# An antibody against the S4 domain of tyrosine--tRNA ligase

The surface covered by this antibody Fv was a patch of strands and loops, with hydrophobic side chains bordered by lysines. It belonged to the S4 RNA-binding domain of tyrosine--tRNA ligase from Onion yellows phytoplasma. All structures and binding outcomes here were computed, not measured.

Target: ILLVDALVQTKLATSKSEAREFIKDNTIKLFNQKIKSLDFAITKKNTLFDKYVLLKKGKKNNALIVF

Starting antibody: VH: QVQLVQSGAEVKKPGSSVKVSCKASGGSLSTLYFGWVRQAPGQGLEWVGSVLYVLDITNYARKFQGRVTITADKSSNIAYMELTSLRFEDTAVYYCARTNRDGDSKIIINVNFALEVWGQGTTVTVSS VL: QSALTQPPSASGSPGQSVTISCTGTYNDIGEHNFISWYQQHAGKVPKLMIFEVDERASGVPDRFSGSKSGNTASLTVSGLQAEDEADYYCSSFSLSSLKSVFGGGTKLTVL

The predicted pose of the binder on its target:
Amino acid sequence: ILLVDALVQTKLATSKSEAREFIKDNTIKLFNQKIKSLDFAITKKNTLFDKYVLLKKGKKNNALIVF
Amino acid sequence: QVQLVQSGAEVKKPGSSVKVSCKASGGSLSTLYFGWVRQAPGQGLEWVGSVLYVLDITNYARKFQGRVTITADKSSNIAYMELTSLRFEDTAVYYCARTNRDGDSKIIINVNFALEVWGQGTTVTVSS
Amino acid sequence: QSALTQPPSASGSPGQSVTISCTGTYNDIGEHNFISWYQQHAGKVPKLMIFEVDERASGVPDRFSGSKSGNTASLTVSGLQAEDEADYYCSSFSLSSLKSVFGGGTKLTVL
């Protein structure tokens, strides 16, 4: 899944345009790693235990995605 | 609102086993984070283990690894914690506790792992 | 073993503010915000007060607040009342290990 699409599906962003702005602003983390690439794709290689990722926007907003 | 009701107090001999039950009512046992916490007399809270039911992952504190088993019967809404090879220092009140969020979704928004709902506690006394 | 360090006791007079610290490792405190505080009156079950560093649980008065700086989380109780006399525990959860840990607890006395 593309990071942009994940941000919209998790409601961390309201639109793909907003999602791209959040990525450009360095506000998006996968677990604790900042993601700066607009074309980043989340795959099972990014998961812990082949089961989940934690997506963060800023300090307070997060979503858990289960694969 | 989900409530957790635990089985009654137990008196056990050293070397035996205890199995504490925790029944969820008013909601599903399936939650993001379900934990077991104990408290020895006059002591603090100690994490024993937990389950992330949506992930089907169970974890135990290292000191209990090999002696504790956490299971559930989802159809009856009952979770269990079994502790084997009991010692005097296992004398404690054992609590089940969970997050206040049902969850079987593949996307969980604003996740947290705080134990908001607690059972009443089960006193386990290990005595010869 | 990773453990969260709290002062064993704290005290204050009614109306004052008291801050209880909770110090851990980067992995326990600094890395993430899954940090909670629990209140336990004598003979009672623990009650969640603060989660995610600074969010109050339902029904918790706003005189209870939380914060974090580096590897130290703090619980502040302002406007201290007699009913605040209790034991307070911090806790952290790590997504990388899926394990929790509690602090040793702090007995808060109101004088």
């Amino acid at each position: 899944i593309l990071l942009v699409d994940a941000l919209v599906q998790t409601k961390l962003a309201t639109s793909k345009s907003e999602a791209r702005e959040f990525i450009k602003d360095n506000t998006i983390k996968l677990f604790n790693q900042k993601i700066k690439s607009l074309d980043f794709a989340i795959t099972k290689k990014n998961t812990l235990f082949d089961k989940y990722v934690l997506l963060k926007k800023g300090k307070k907003n997060n979503a858990l995605i289960v694969f | 609102q989900v409530q957790l009701v635990q089985s009654g107090a137990e008196v056990k001999k050293p070397g035996s086993s205890v199995k504490v039950s925790c029944k969820a009512s008013g909601g599903s046992l399936s939650t993001l984070y379900f934990g077991w916490v104990r408290q020895a007399p006059g002591q603090g809270l100690e994490w024993v283990g937990s389950v992330l039911y949506v992930l089907d992952i169970t974890n135990y504190a290292r000191k209990f690894q090999g002696r504790v088993t956490i299971t559930a019967d989802k159809s009856s809404n009952i979770a269990y914690m079994e502790l084997t090879s009991l010692r005097f220092e296992d004398t404690a009140v054992y609590y089940c506790a969970r997050t206040n969020r049902d969850g079987d979704s593949k996307i969980i928004i604003n996740v947290n792992f705080a134990l908001e709902v607690w059972g009443q506690g089960t006193t386990v006394t290990v005595s010869s | 073993q990773s453990a969260l360090t709290q002062p064993p006791s704290a005290s204050g007079s009614p109306g004052q503010s008291v801050t209880i610290s909770c110090t851990g490792t980067y992995n326990d405190i600094g890395e993430h915000n899954f940090i909670s505080w629990y209140q336990q009156h004598a003979g009672k079950v623990p009650k969640l007060m603060i989660f995610e560093v600074d969010e109050r649980a339902s029904g918790v008065p706003d005189r209870f607040s939380g914060s974090k700086s580096g590897n130290t989380a703090s619980l502040t109780v302002s406007g201290l009342q007699a009913e605040d006399e209790a034991d307070y525990y911090c806790s952290s959860f790590s997504l990388s290990s899926l394990k929790s840990v509690f602090g040793g607890g702090t007995k808060l006395t109101v004088l």

The prefixes H: and L: mark the antibody's heavy and light chains, each numbered sequentially, and unprefixed residues belong to the target. Each variant was built on the current lead, and its edits were carried forward only where stated.

## The Val66 strand and its surroundings

The first variant was H:L55D + H:S105Y + H:K106I. In CDR-H2, H:Leu55 had nestled against Lys51, Tyr52 and Val66. In CDR-H3, H:Ser105 had grazed Val66, while H:Lys106 had packed against it and paired with its backbone. The predicted advantage went to the current lead. The variant could not be placed reliably, but putting a charge into a largely hydrophobic contact was a plausible cost.

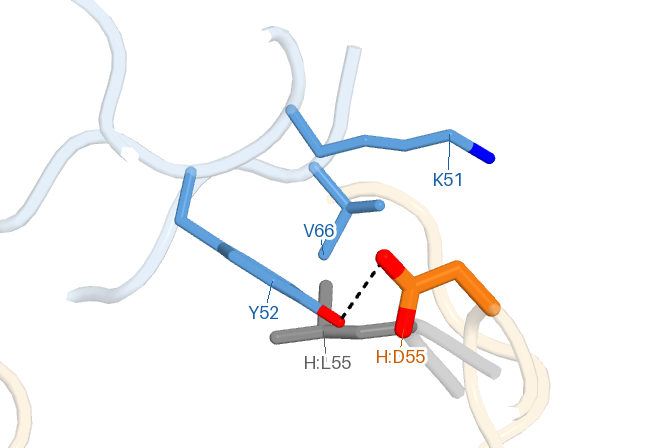
H:L55D is shown beside Lys51, Tyr52 and Val66, with the old side chain gray, the new one orange and target residues blue. In every panel, a dashed line is a polar contact in that particular model; a bond that most other predictions lack is treated as absent in the text.

H:K106W + H:I109L replaced the same lysine and an isoleucine that had rested on Thr10 and Lys11. On this prediction, the pair made binding weaker. No dependable pose emerged to explain why.

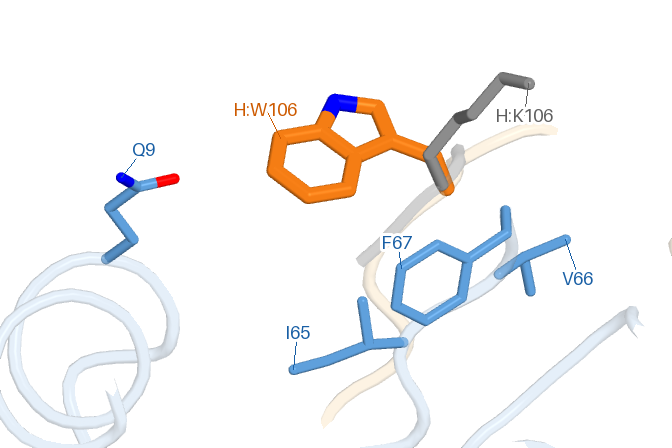
H:K106W is shown with Gln9, Ile65, Val66 and Phe67.

L:E55Q + L:L98Y altered a glutamate salt-bridged to Lys60 and a leucine lying against Phe49 and Tyr52. The computed comparison with the current lead came out worse. The pose was uncertain, leaving lost charge and added bulk as possible causes.

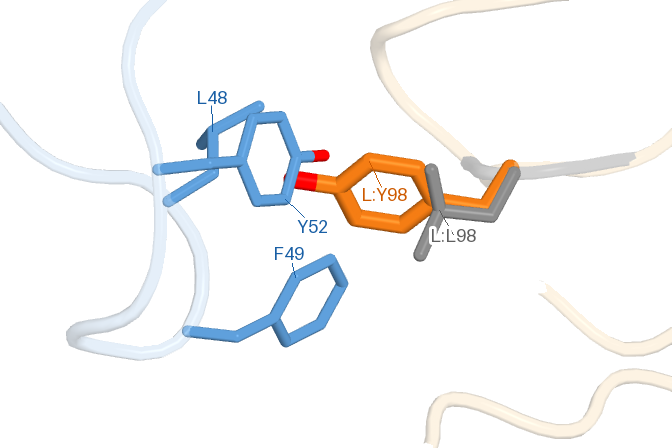
L:L98Y, laid onto the earlier pose, is shown with Leu48, Phe49 and Tyr52.

## Around Thr10 and Lys56

H:Y33G + H:I109H changed a tyrosine with no stable target contact and the isoleucine on Thr10 and Lys11. The modelled antibody was about as sticky as before. The histidine hydrogen-bonded to the backbone of Thr10, suggesting that a polar contact could stand in for packing there.

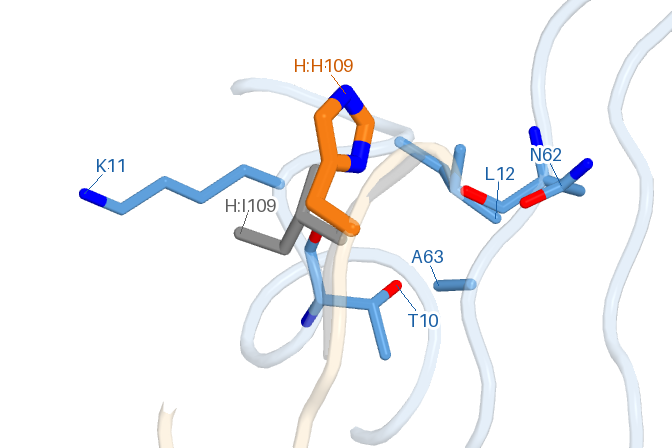
H:I109H is shown with Thr10, Lys11 and Asn62.

Next came H:D56E + L:L95E + L:S96K. H:Asp56 had brushed Lys51, L:Leu95 had packed against Tyr52 and Leu54, and L:Ser96 had skimmed Leu48 and Phe49. The model expected binding roughly to hold. L:Glu95 gained a salt bridge to Lys56 but stopped packing against Tyr52, perhaps an even trade. H:Glu56 made a backbone hydrogen bond to Lys51, and L:Lys96 stayed peripheral.

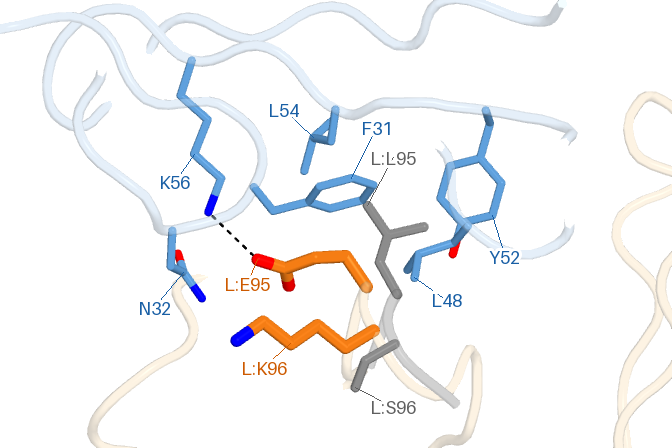
L:L95E + L:S96K is shown with Leu48, Tyr52, Leu54 and Lys56.

H:I109N + L:H32D + L:E55D replaced the isoleucine on Thr10 and Lys11, a histidine grazing Lys56, and the glutamate paired with Lys60. Binding was expected to increase, and this variant became the current lead. H:Asn109 hydrogen-bonded to the Thr10 backbone, while neither new aspartate made a firm contact. L:Glu31 gained bonds to Lys29 and Lys56, and L:Phe34 left Leu54. The new polar contacts may have helped, though no single edit could be credited.

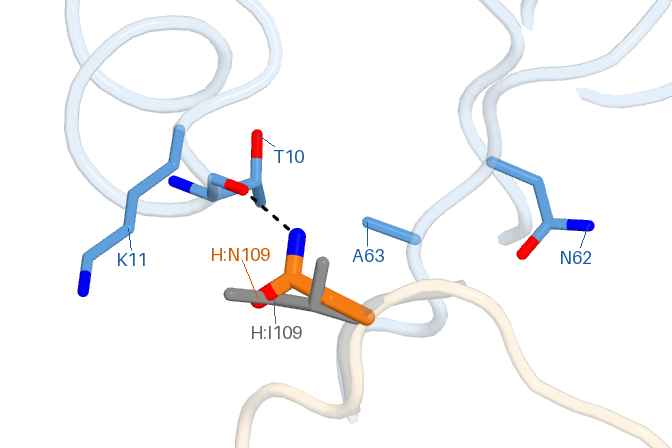
H:I109N is shown with Thr10, Lys11, Asn62 and Ala63.

## CDR-L1 and the loop at Phe31 and Asn32

L:I29G + L:G30Y changed two residues that had lacked any lasting contact with the target. The predicted advantage went to the variant, and both edits were kept. L:Tyr30 lay against Phe31 and Leu48 and paired with the backbone of Asn32. L:Phe34 returned to Leu54, although L:Glu31 lost its recent bonds and H:Ile57 left Phe49. The ring probably covered exposed hydrophobic surface, and the neighboring glycine may have let the loop bend toward it.

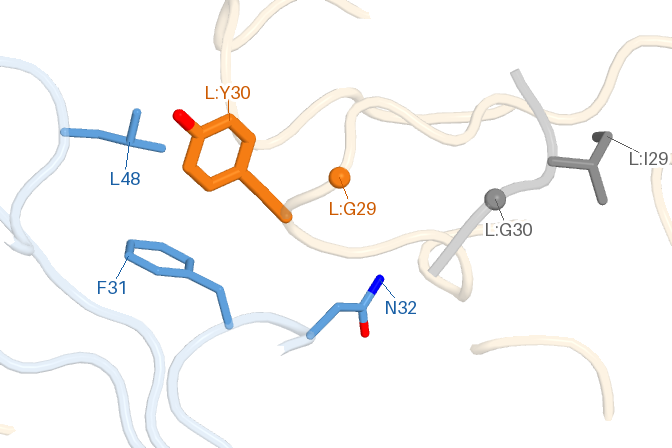
L:I29G + L:G30Y is shown with Phe31, Asn32 and Leu48, the old binder laid onto the new pose.

In H:L52I + L:E31Y, the leucine had made no consistent contact, while the glutamate had by now settled against Leu54, salt-bridged to Lys56. On this prediction binding grew stronger, and the variant became the current lead. L:Tyr31 took over Phe31 and Leu48 from L:Tyr30, and L:Asp32 picked up Lys56. H:Ile52 stayed off the target and L:Phe34 left Leu54 again, but H:Asn110 gained a side-chain hydrogen bond to the Asn62 backbone and H:Val111 packed against Leu64. Both chains seemed to have found a better seat.

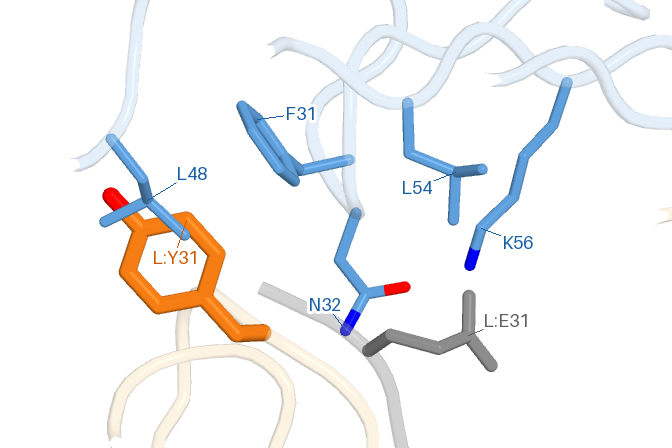
L:E31Y is shown with Phe31, Leu48, Leu54 and Lys56.

L:Y30G + L:S96Q replaced the tyrosine paired with the Asn32 backbone and the serine skimming Leu48 and Phe49. The computed result was worse than the current lead. The glycine still hydrogen-bonded to Asn32, but no longer backbone to backbone, and the glutamine added little. H:Asn110 lost its side-chain bond and L:Leu95 its packing against Tyr52. Consecutive glycines may have left CDR-L1 too loose.

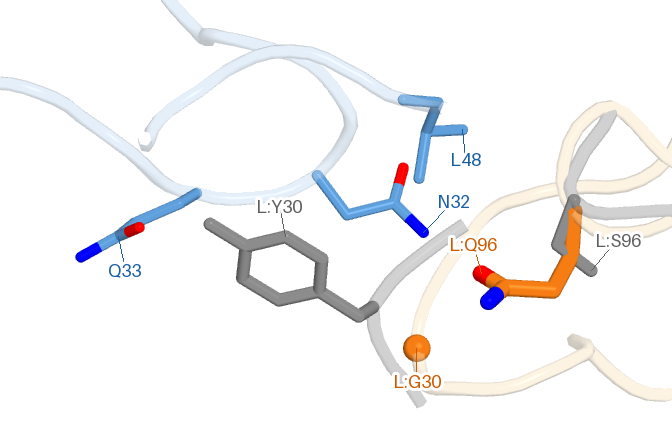
L:Y30G + L:S96Q is shown with Asn32, Gln33 and Leu48.

H:S28T + L:Y30G combined the same tyrosine edit with a change at a serine that had not engaged the target. The antibody was modelled as less sticky. Backbone pairing with Asn32 and the H:Asn110 side-chain bond disappeared again. Since H:Thr28 made no stable contact, the glycine was the likelier cause.

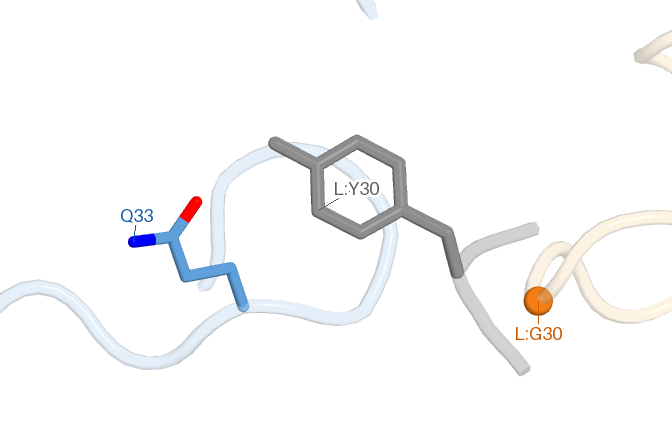
L:Y30G is shown with Gln33.

## CDR-H3 and the light-chain rim

H:L32H + H:N110A changed a leucine grazing Leu64 and the asparagine that had held Asn62 through both backbone and side chain. The model expected binding to fall sharply. Alanine kept the backbone bonds but could not supply the side-chain one, H:His32 had no regular partner, and L:Leu95 stopped packing against Tyr52. The missing amide probably mattered, although the histidine could have contributed.

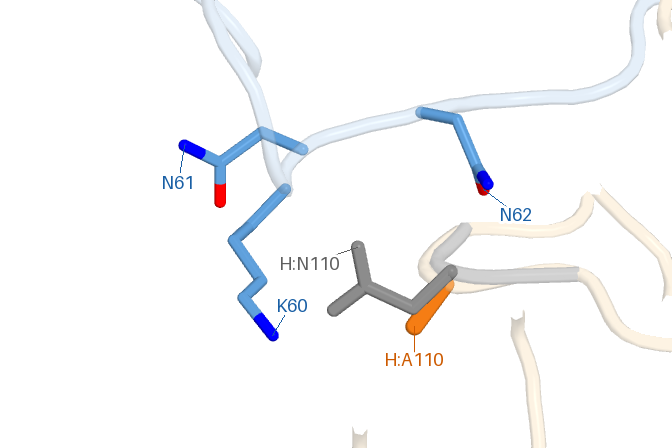
H:N110A is shown with Lys60, Asn61 and Asn62.

H:N109L + L:D54S replaced the asparagine bonded to the Thr10 backbone and an aspartate salt-bridged to Lys60. Binding was expected to decrease greatly relative to the current lead. Leucine merely leaned on Thr10, serine found no partner, and the CDR-L1 tyrosines shifted. Packing apparently did not repay the lost polar interactions.

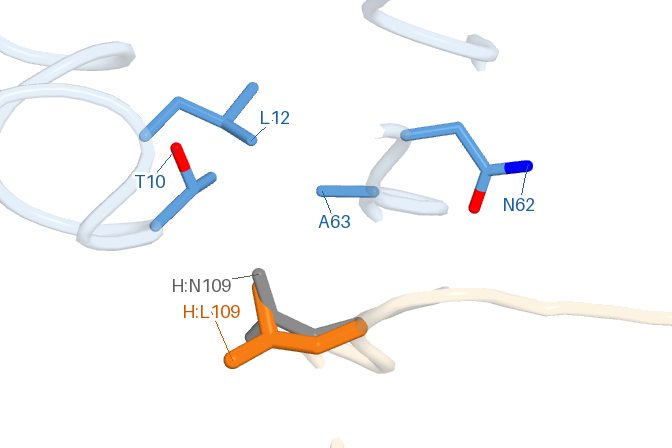
H:N109L is shown with Thr10, Leu12, Asn62 and Ala63.

H:T99D + L:Y30G + L:S96Q revisited the tyrosine at Asn32 and the serine near Leu48 and Phe49, along with a threonine that had made no persistent contact. The current lead held the predicted advantage. H:Asp99 did not engage the target, and backbone pairing with Asn32 was lost once more, consistent with a loosened loop.

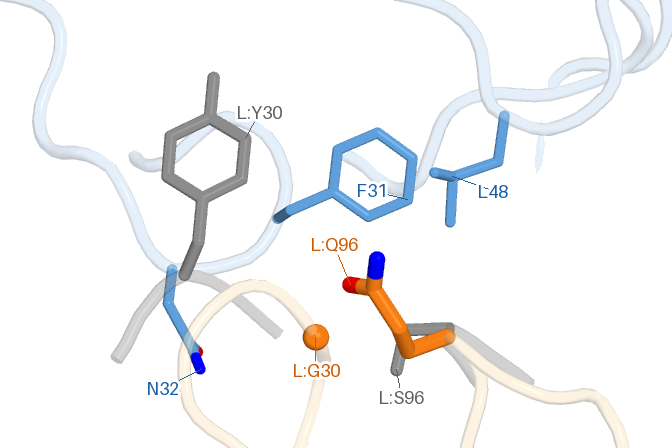
L:Y30G + L:S96Q is shown with Phe31, Asn32 and Leu48, the old binder laid onto the new pose.

H:S105M + H:I107F enlarged a serine brushing Val66 and an isoleucine resting on Gln9 and Thr10. On this prediction, binding became weaker. Methionine still only brushed Val66, while phenylalanine also reached Ile1 and Ile65. However, H:Asn110 lost part of its hydrogen bonding to Asn62, so added bulk may have displaced the loop farther along.

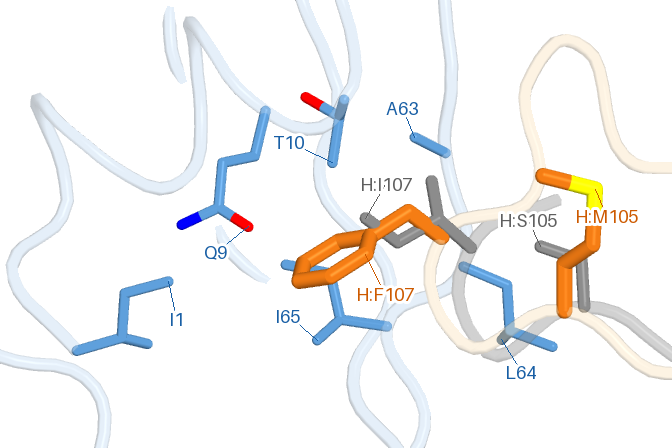
H:S105M + H:I107F is shown with Ile1, Gln9, Thr10 and Ile65.

L:Y30T + L:D54Y changed the backbone partner of Asn32 and an aspartate paired with Lys60. The calculation placed it below the current lead. Threonine preserved the pairing and touched Phe31, but L:Tyr31 moved to Leu54 and Lys56, and L:Tyr54 made no firm contact. Either the lost salt bridge or the displaced ring could have been responsible.

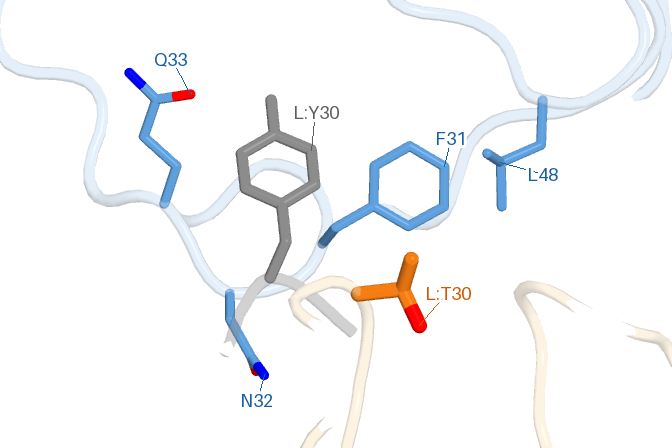
L:Y30T is shown with Phe31, Asn32, Gln33 and Leu48.

H:V111I + L:Y30S altered the valine contacting Asn62 and Leu64 and the tyrosine paired with Asn32. The modelled antibody was far less sticky. Isoleucine added packing against Leu54, but serine scarcely reached Asn32, L:Tyr31 left Leu48, and L:Asp32 lost Lys56. This suggested that L:Tyr30 had helped position its neighbors, though crowding by the isoleucine remained possible.

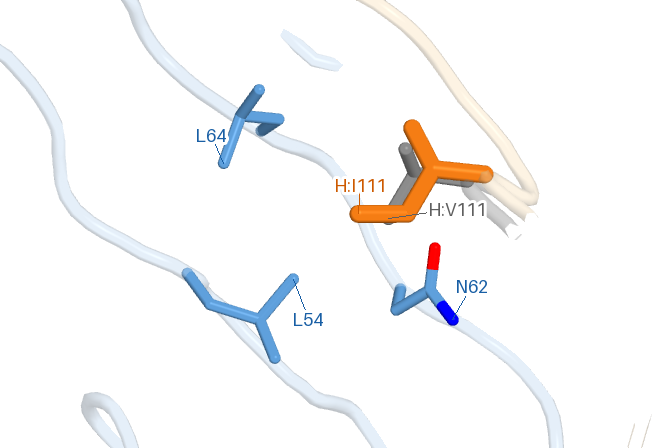
H:V111I is shown with Leu54, Asn62 and Leu64.

L:Y31F + L:S96I removed the hydroxyl from the ring on Phe31 and Leu48 and replaced the serine skimming Leu48 and Phe49. The model expected a steep fall in binding. L:Phe31 had no stable hold, and L:Ile96 remained marginal. L:Tyr30 lost its backbone pairing, and H:Val111 left Leu64. The contacts showed no bond from the hydroxyl to the target, so the cause of this rearrangement stayed unclear.

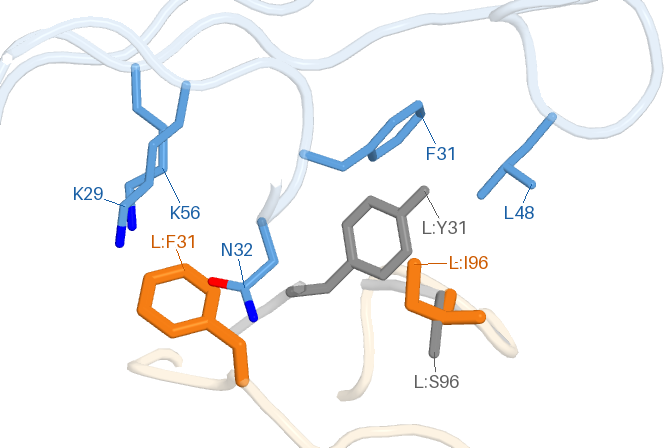
L:Y31F + L:S96I is shown with Phe31, Asn32 and Leu48, the old binder laid onto the new pose.

## The interface as a whole

The best design carried H:L52I + H:I109N + L:I29G + L:G30Y + L:E31Y + L:H32D + L:E55D. It was predicted to bind far better than the starting antibody, with moderate confidence in the modelled interface. In that model, both L:Asp54 and L:Asp55 formed salt bridges with Lys60.

Final antibody: VH: QVQLVQSGAEVKKPGSSVKVSCKASGGSLSTLYFGWVRQAPGQGLEWVGSVIYVLDITNYARKFQGRVTITADKSSNIAYMELTSLRFEDTAVYYCARTNRDGDSKIINNVNFALEVWGQGTTVTVSS VL: QSALTQPPSASGSPGQSVTISCTGTYNDGYYDNFISWYQQHAGKVPKLMIFEVDDRASGVPDRFSGSKSGNTASLTVSGLQAEDEADYYCSSFSLSSLKSVFGGGTKLTVL

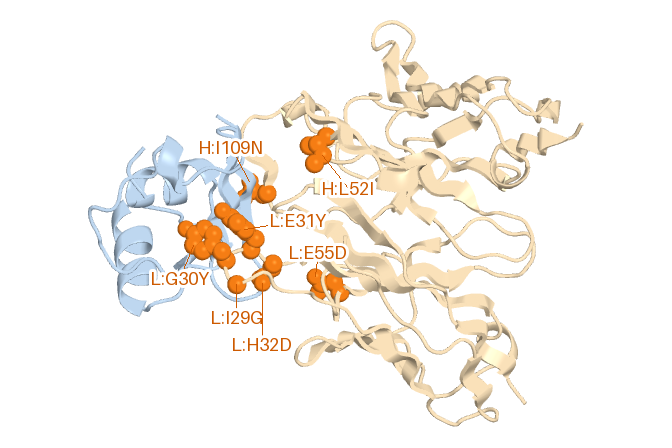
The final complex is shown with the target pale blue, the binder pale orange and the side chains that differ from the start as orange spheres.

The predictions favored a CDR-H3 that paired like an extra strand with Val66, Leu64 and Asn62, through the backbones of H:Lys106, H:Ile108 and H:Asn110. Compact amides at H:Asn109 and H:Asn110 suited the exposed target backbone, and every variant made from the best design lost the H:Asn110 side-chain bond. Aliphatic side chains supplied packing at H:Leu55, H:Ile107, H:Ile108, H:Val111, L:Leu95 and L:Leu98.

In the light chain, the predictions favored L:Tyr30 paired with Asn32, L:Tyr31 over Phe31 and Leu48, and the acids L:Asp32 and L:Asp54 facing Lys56 and Lys60. They disfavored variants that shrank L:Tyr30, removed the L:Asp54 charge, replaced either asparagine with a nonpolar residue, or added aromatic bulk along the CDR-H3 strand. Because the edits always came in combination, each of these preferences remained an inference.